# A minibinder against an RNA polymerase sigma factor

The target is an RNA polymerase sigma factor from the Terrabacteria group.

Target sequence: MDARAFTEQYRTIYQDLYRFALYTMRNPHDAEDAVSEAVLAGYTGMEGLRKDEAFKSWMFTITANVCRKKLRQQPPEPIDQVPEQPDDGPDAATALAVRQLFGQLPDEERVIVAMAVFGGYSSKEVGALLNLNPNTVRSKHKRALAKLAGQLKDVS

Starting binder: SKLKTLSQLLRFLEDEDISDEKKKEKIKEVVKKYGFPEEYVKIVVVLAGVPEDFLDYVKEIYSQ

Predicted structure:
């Protein structure tokens, strides 16, 4: 894959990739850093990608592993509730509330759910992409979905 | 509130007695009426446990 093909493919997935990082990390700065690091790694290694149709899964795998590495290097803490970003519109409170629902999940559960939502991956695909035990991924995915669904139904 | 609307959509999509066609119509109706960002609708769809083709349907709504 060359640089022109990389740029064209990235344009088709960048919003989902950023949203994946945003809902996986504990604050928007770490999400932006994770995406920037992943894009640099993908761009640097793009000549190793043999099939253009694998670009999305390849970039999500890089990004997910960057996120997982950053999360392992940090002590557990709640999702950032301090307004470090100005309120840019009428949906900012909703965006924060939805991110806080994800913050109730353990880090690995959050990665798995965000892969499903923004990457469109099944539990089996997440396990294959991240080299995780597929039964463990299925169990964590089911548990995470139940927690989030319950919490969303309880907001009012 | 917008969160209450998302909660109501989730409950609708979880109802096993509602056909996939009616669920997709409801998604389109809610998106048109309230103008939700795509990521919120994707979250609700995944939480509801509906078939994976629903994510493709959501992408179609936002791509026109």
């Amino acid at each position: 894959m060359d640089a022109r093909a990389f740029t064209e493919q990235y344009r088709t997935i960048y919003q989902d990739l950023y949203r994946f990082a945003l809902y996986t990390m504990r604050n928007p700065h770490d999400a932006e850093d994770a995406v920037s690091e992943a894009v640099l790694a993908g761009y640097t290694g793009m000549e190793g990608l043999r099939k253009d149709e694998a670009f999305k899964s390849w970039m999500f795998t890089i990004t997910a592993n960057v996120c997982r590495k950053k999360l392992r290097q940090q002590p557990p803490e709640p999702i950032d509730q301090v307004p470090e970003q100005p309120d840019d519109g009428p949906d900012a409170a909703t965006a924060l509330a939805v991110r806080q629902l994800f913050g109730q999940l353990p880090d690995e559960e959050r990665v798995i759910v965000a892969m499903a939502v923004f990457g469109g991956y099944s539990s089996k695909e997440v396990g294959a992409l991240l080299n995780l035990n597929p039964n463990t991924v299925r169990s964590k995915h089911k548990r995470a979905l139940a927690k989030l669904a319950g919490q969303l139904k309880d907001v009012s | 509130s917008k969160l209450k609307t998302l909660s109501q959509l989730l409950r609708f999509l979880e109802d096993e007695d509602i056909s996939d066609e009616k669920k997709k119509e409801k998604i389109k109706e809610v998106v048109k009426k309230y103008g939700f960002p795509e990521e919120y609708v994707k979250i609700v769809v995944v939480l509801a446990g509906v078939p994976e083709d629903f994510l493709d349907y959501v992408k179609e709504i936002y791509s026109q």

All structures and binding effects described here are computed predictions, and none is an experimental measurement.

## The binder's Glu39 and Tyr40 sites

The first mutant has tryptophan in place of Glu14, in the binder's helix 1, and lysine in place of Tyr40, in helix 3. Predicted binding is much weaker than for the starting design, which remains the baseline. Glu14 forms a salt bridge with target Lys153, while Tyr40 rests on target Thr94 and Ala95 and hydrogen-bonds to the latter's backbone. The mutant cannot be placed reliably, but a lost ion pair and a poorly solvated lysine are plausible costs.

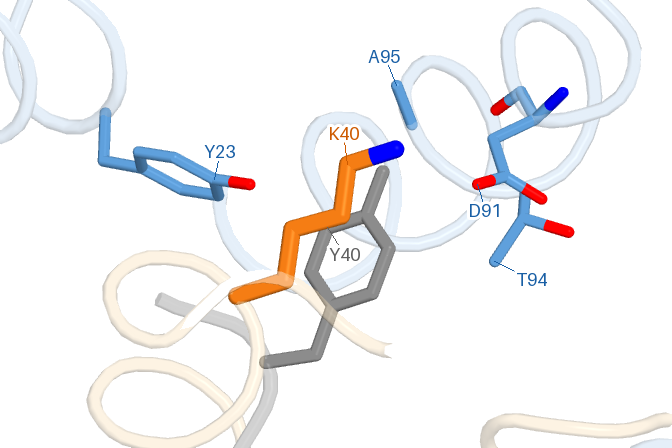
Lysine in place of Tyr40, overlaid on the baseline pose near target Tyr23, Asp91, Thr94 and Ala95, with the old side chain gray, the new one orange and target residues blue. Dashes in these pictures mark polar contacts in a single prediction; the text goes by what most predictions agree on, which may be fewer bonds.

With tryptophan in place of Glu39 and phenylalanine in place of Val44, both in helix 3, the binder comes out behind in the prediction. Glu39 pairs with target Arg19 and lies against target Phe118, whereas Val44 only grazes target Leu152. The new contacts are uncertain, though tryptophan has no negative charge to offer the arginine.

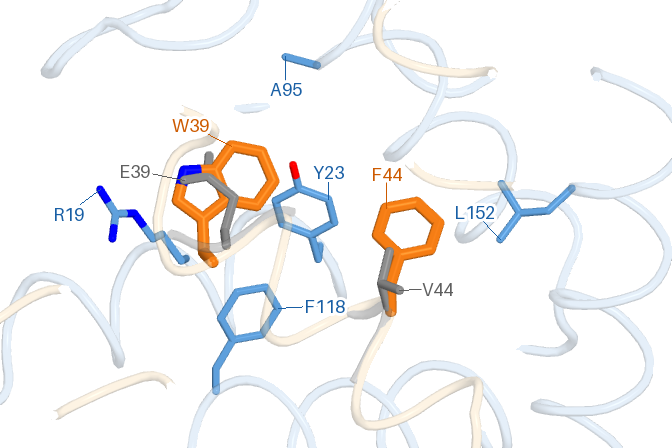
Tryptophan in place of Glu39 and phenylalanine in place of Val44, with target Arg19, Phe118 and Leu152.

Valine in place of Glu39 with alanine in place of Val44 is predicted to be deleterious. Again no dependable binding mode emerges. Since both large and small replacements fall behind, the missing carboxylate is a likelier explanation than size, although position 44 may contribute.

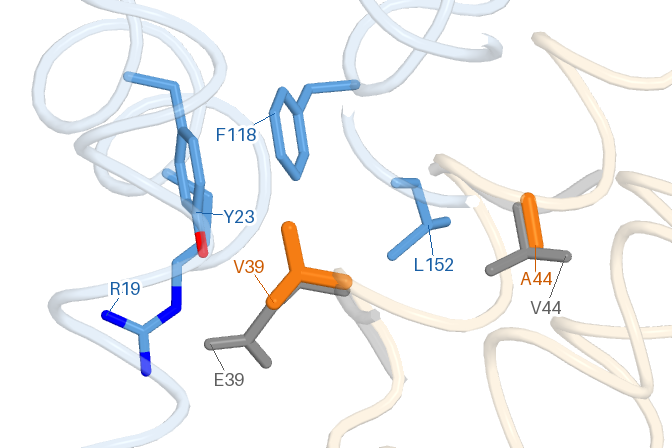
Valine in place of Glu39 and alanine in place of Val44, overlaid on the baseline pose near target Arg19, Phe118 and Leu152.

A mutant with asparagine in place of Leu6, in helix 1, and lysine in place of Tyr40 is predicted to bind far more weakly. Leu6 makes only light contact with target Leu152, and the mutant's position on the target is unresolved. Lys40 is common to this large loss and the earlier one, which suggests that a positive charge is unwelcome beside target Thr94 and Ala95.

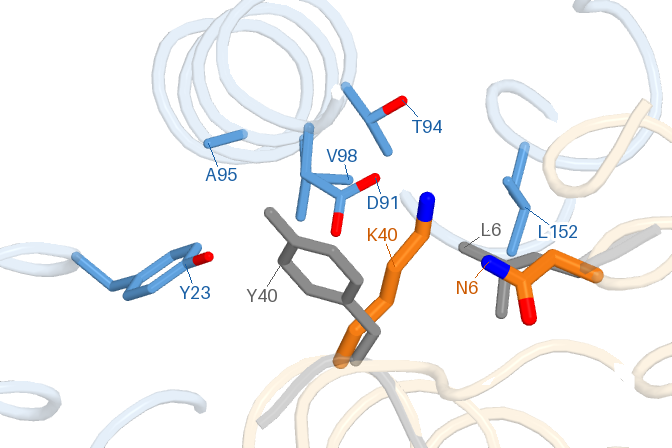
Lysine in place of Tyr40 and asparagine in place of Leu6, overlaid on the baseline pose near target Thr94, Ala95, Val98 and Leu152.

## Along helix 3 and its preceding loop

Serine in place of Glu39 and tyrosine in place of Lys42 weaken predicted binding. The original residues bridge to target Arg19 and Asp16, respectively, matching opposite charges a helical turn apart. No trustworthy complex is obtained, but neutral hydroxyl groups are probably poor substitutes for that pairing.

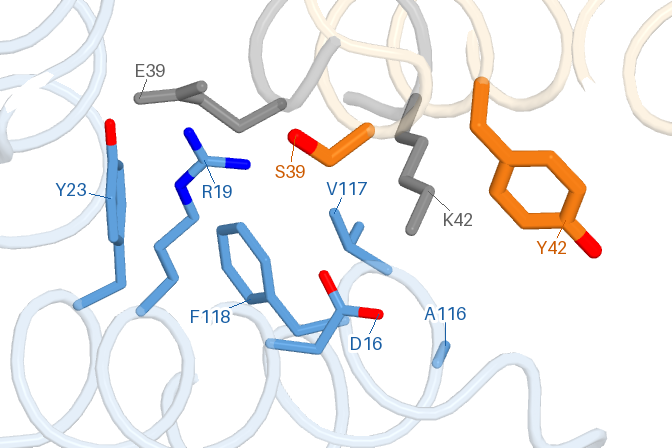
Serine in place of Glu39 and tyrosine in place of Lys42, with target Asp16, Arg19 and Phe118.

Tryptophan in place of Lys42, combined with leucine in place of Val46, comes out behind in the prediction. Tryptophan cannot keep the salt bridge to target Asp16, and leucine may crowd the spot where Val46 meets target Ala116 and Val117. The modelled arrangement is too uncertain to separate these possibilities.

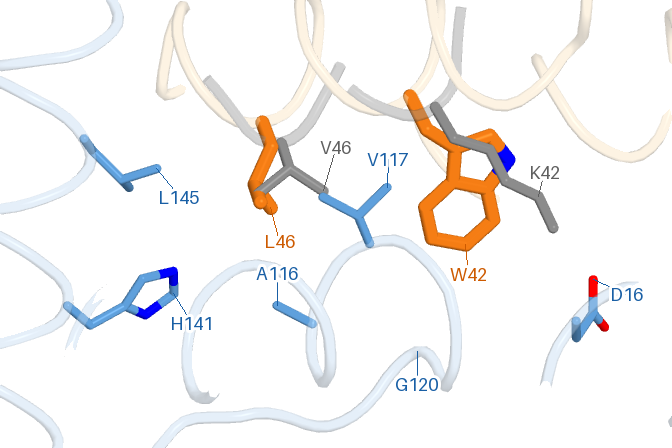
Leucine in place of Val46 and tryptophan in place of Lys42, with target Asp16, Ala116 and Val117.

With glutamine in place of Arg11, in helix 1, and arginine in place of Lys42, predicted binding is much stronger. Gln11 still lies against target Lys153 but lacks Arg11's hydrogen bond to its backbone. Position 42 trades the salt bridge with target Asp16 for packing against target Val117 and hydrogen bonds to the backbone of Val117 and Phe118. A guanidinium group is well suited to backbone carbonyls, which may explain the gain, though neither mutation is tested alone. Both enter the baseline.

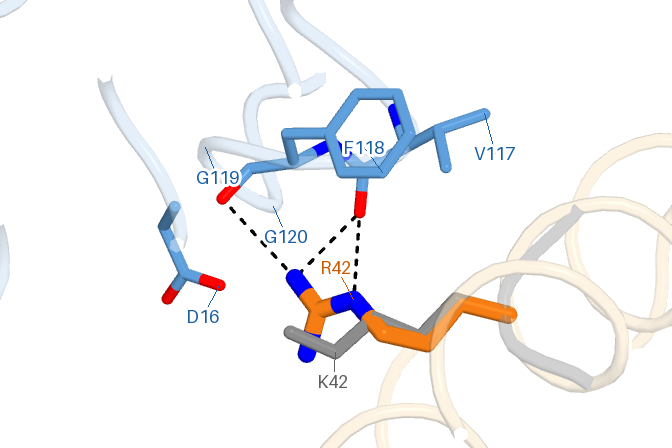
Arginine in place of Lys42, with target Asp16, Val117 and Phe118.

Leucine in place of Phe36, in the loop before helix 3, and alanine in place of Tyr40 are together predicted to be beneficial. Phe36 has no consistent partner, and Leu36 only brushes target Asp91. Ala40 gives up the tyrosine's hold on target Thr94 and Ala95 and hardly reaches target Val98. However, binder Pro37 now meets target Thr94, and binder Glu38 bridges to target Arg19, so the smaller side chains may let this segment settle differently. Both mutations are carried forward.

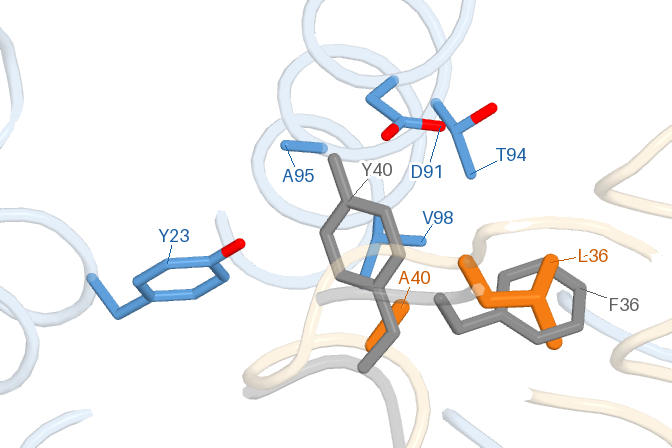
Alanine in place of Tyr40 and leucine in place of Phe36, with target Asp91, Thr94, Ala95 and Val98.

## The face of helix 1

The next mutant, with tryptophan in place of Leu6 and tyrosine in place of Val46, is predicted to bind much more weakly. Leu6 now lies against target Leu152, and Trp6 also reaches target Thr94, Ala97, Val98 and Leu101. Tyr46 keeps valine's partners, adding target Leu145 and a hydrogen bond to target His141. These gains do not explain the result. The rings may displace their neighbors, since binder Leu10 loses target Ala149 and binder Ile43 loses target Tyr23.

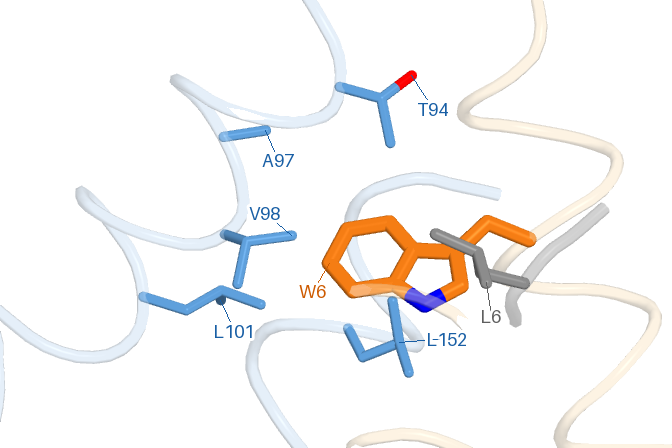
Tryptophan in place of Leu6, with target Thr94, Ala97, Val98, Leu101 and Leu152.

Isoleucine in place of Ser7 and tyrosine in place of Glu38 leave the binder far behind in the prediction. Ile7 spreads over target Leu152, Lys153 and Ser156 but cannot make serine's hydrogen bond to Ser156. Tyr38 hydrogen-bonds to target Asp16 and touches target Arg19 without the former salt bridge. The added packing apparently fails to repay the lost polar interactions.

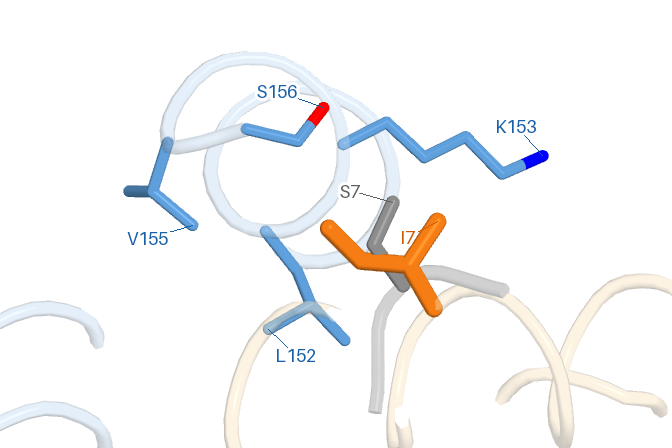
Isoleucine in place of Ser7, with target Leu152, Lys153, Val155 and Ser156.

Tyrosine in place of Leu10 with arginine in place of Glu14 is predicted to be strongly deleterious. Leu10 sits against target Ala149 and Lys153, whereas Tyr10 meets target Ala149 and Leu152. Arg14 finds no lasting partner. Replacing the acid that pairs with target Lys153 by a positive group is a likely part of the penalty.

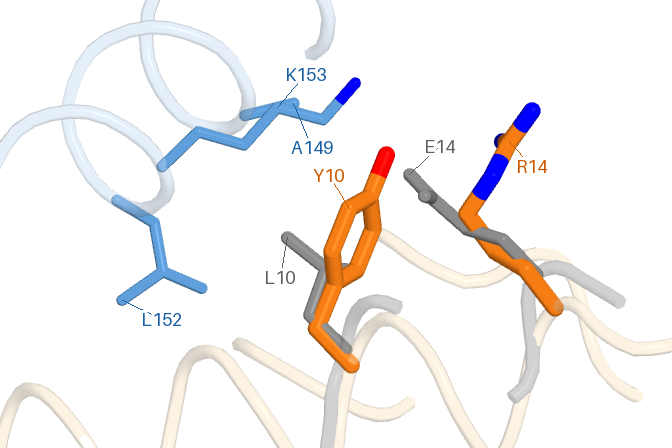
Tyrosine in place of Leu10 and arginine in place of Glu14, with target Ala149, Leu152 and Lys153.

## Around the target's Arg19

With serine in place of Pro37 and aspartate in place of Glu38, predicted binding is weaker. The loop proline nestles against target Asp91, Thr94 and Ala95, a surface that serine only skims. Because Asp38 preserves the salt bridge to target Arg19, the lost proline packing is the more evident suspect.

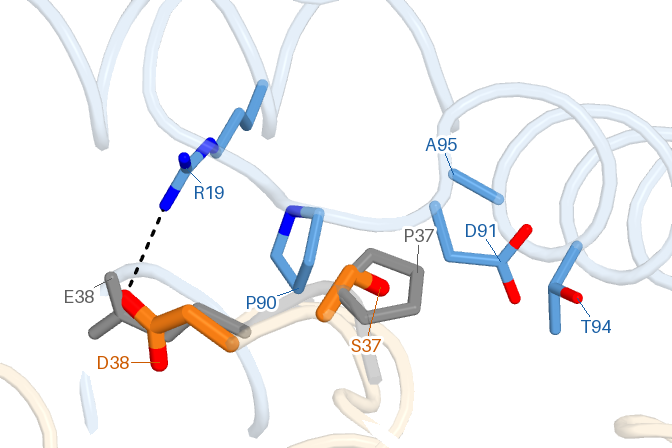
Serine in place of Pro37 and aspartate in place of Glu38, with target Arg19, Asp91, Thr94 and Ala95.

A mutant carrying lysine in place of Glu39 and phenylalanine in place of Leu55, in helix 4, comes out far behind in the prediction. Glu39 bridges to target Arg19 beside target Tyr23 and Phe118, while Leu55 has only glancing contact with target Ala116, Val117 and Gly120. The mutant has no well-defined placement, but repulsion between Lys39 and the target arginine is a reasonable inference.

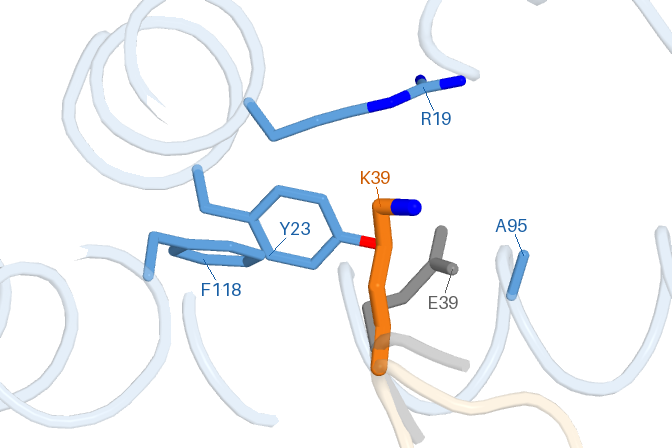
Lysine in place of Glu39, with target Arg19, Tyr23 and Phe118.

Aspartate in place of Lys2, in the N-terminal loop, and isoleucine in place of Glu39 make predicted binding much weaker. Asp2 gains a hydrogen bond to target Thr94 but sets a negative charge beside target Asp91, the lysine's former partner. Ile39 fits against target Arg19, Tyr23 and Phe118 with no salt bridge. Both positions stay in contact, so the loss probably reflects charge.

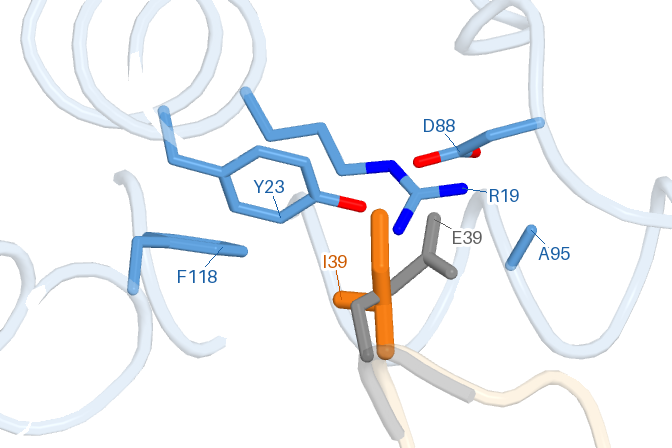
Isoleucine in place of Glu39, with target Arg19, Tyr23 and Phe118.

## The apolar patch at the target's Phe102

Valine in place of Arg42 with phenylalanine in place of Ile43 is predicted to be deleterious. In the current baseline Arg42 bridges to target Asp16, whereas Val42 merely leans on target Val117. Ile43 contacts target Tyr23, Phe102 and Val117, and Phe43 shifts to target Val98, Leu101, Phe102 and Leu148. The ring finds suitably apolar company, but its bulk or the lost salt bridge may outweigh that.

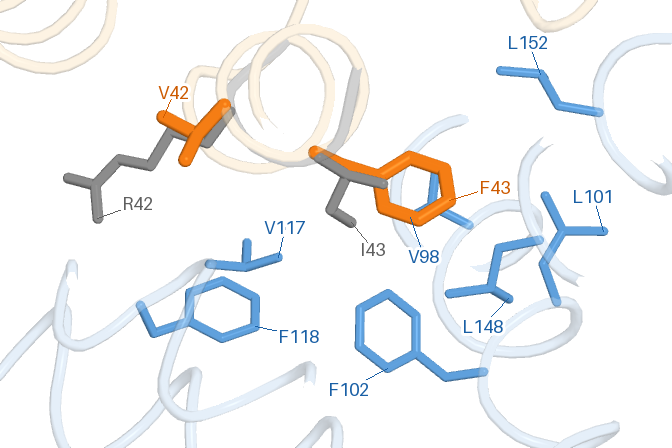
Phenylalanine in place of Ile43 and valine in place of Arg42, with target Val98, Leu101, Phe102, Val117 and Leu148.

With lysine in place of Ser7 and threonine in place of Ile43, the binder is predicted to bind more tightly. Lys7 gives up serine's hydrogen bond to target Ser156, but lies along target Leu152 and Lys153 and hydrogen-bonds to the backbone of target Lys153 and Val155. Its long stem and polar tip thus appear to combine packing with hydrogen bonding. The smaller Thr43 keeps target Phe102 and exchanges target Tyr23 and Val117 for Val98. The credit cannot be divided, and both mutations join the baseline.

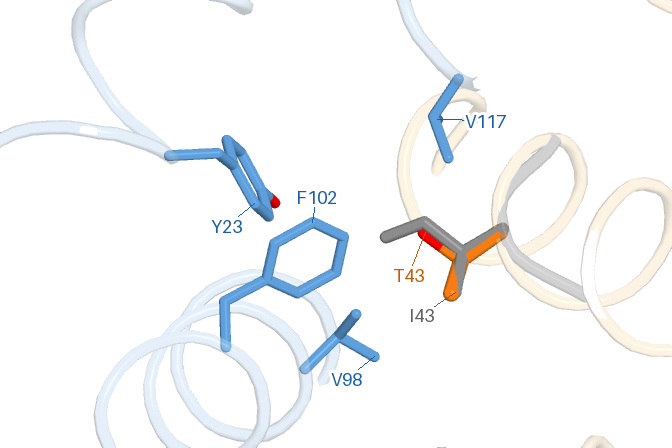
Threonine in place of Ile43, with target Tyr23, Val98, Phe102 and Val117.

## The charged rim and its surroundings

Methionine in place of Glu14 and aspartate in place of Glu39 come out behind in the prediction. Met14 scarcely reaches target Lys153, glutamate's salt-bridge partner. Asp39 retains its bridge to target Arg19 and adds a hydrogen bond to target Tyr23. This points toward position 14, although a cost from shortening residue 39 cannot be excluded.

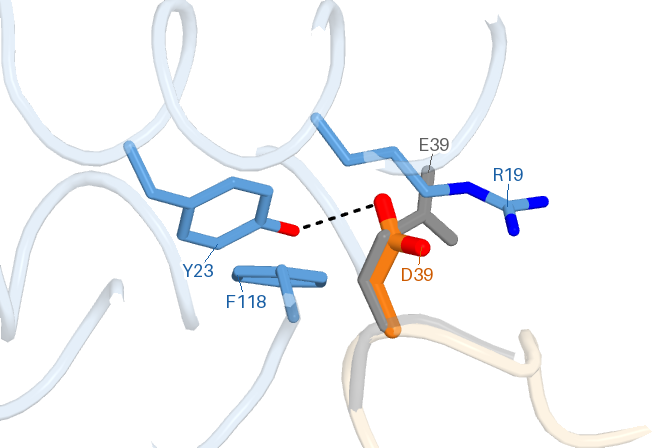
Aspartate in place of Glu39, with target Arg19, Tyr23 and Phe118.

Glutamate in place of Tyr34, in helix 2, with alanine in place of Glu52, in helix 4, is predicted to be roughly neutral. Neither residue at position 34 engages the target steadily, and Ala52 loses only a faint contact with target Gly120. Such peripheral sites probably contribute little, and the baseline is unchanged.

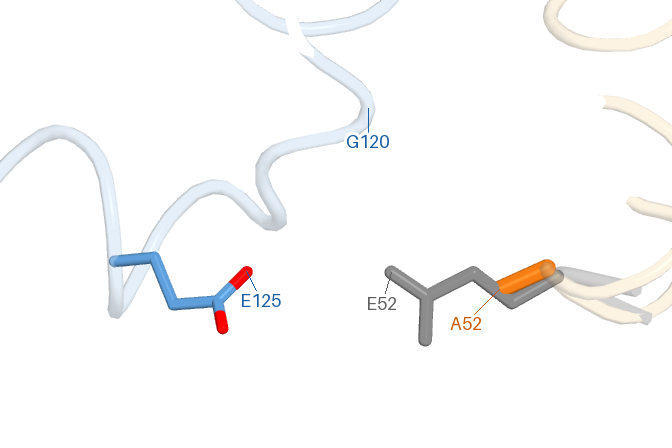
Alanine in place of Glu52, with target Gly120 and Glu125.

## The whole interface

The best design carries Lys7, Gln11, Leu36, Ala40, Arg42 and Thr43. It is predicted to bind far more tightly than the starting binder, with a confidently modelled interface.

Final binder: SKLKTLKQLLQFLEDEDISDEKKKEKIKEVVKKYGLPEEAVRTVVVLAGVPEDFLDYVKEIYSQ

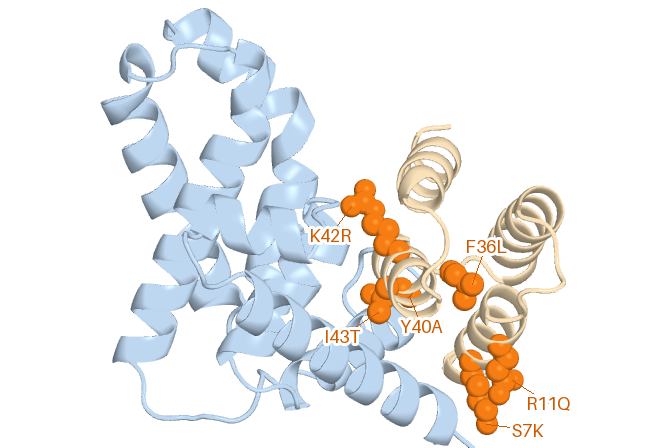
The final complex, with the target pale blue, the binder pale orange and side chains that differ from the start as orange spheres.

The predictions favor a center of modestly sized, mostly apolar side chains. Binder Leu3, Leu6 and Leu10 gather around target Leu152. On helix 3, Thr43 meets target Val98 and Phe102, Val46 covers target Ala116 and Val117, and Leu47 lies on target Leu145, Leu148 and Ala149. Pro37 fits against target Thr94 and Ala95, and nearby position 40 can be as small as alanine.

Around this center, the predictions favor complementary charges: binder Glu38 and Glu39 for target Arg19, Glu14 for target Lys153, Lys2 for target Asp91, and Arg42 and Lys59 for target Asp16. Position 7 suits a side chain that can hydrogen-bond, such as a lysine reaching the target backbone.

Because the mutations come in pairs, preferences at single positions remain inferences. With that caution, the predictions argue against neutralizing or reversing the paired charges, placing lysine at position 40, or putting aromatic rings at positions 6, 10, 43 and 46, even where a ring touches more of the target.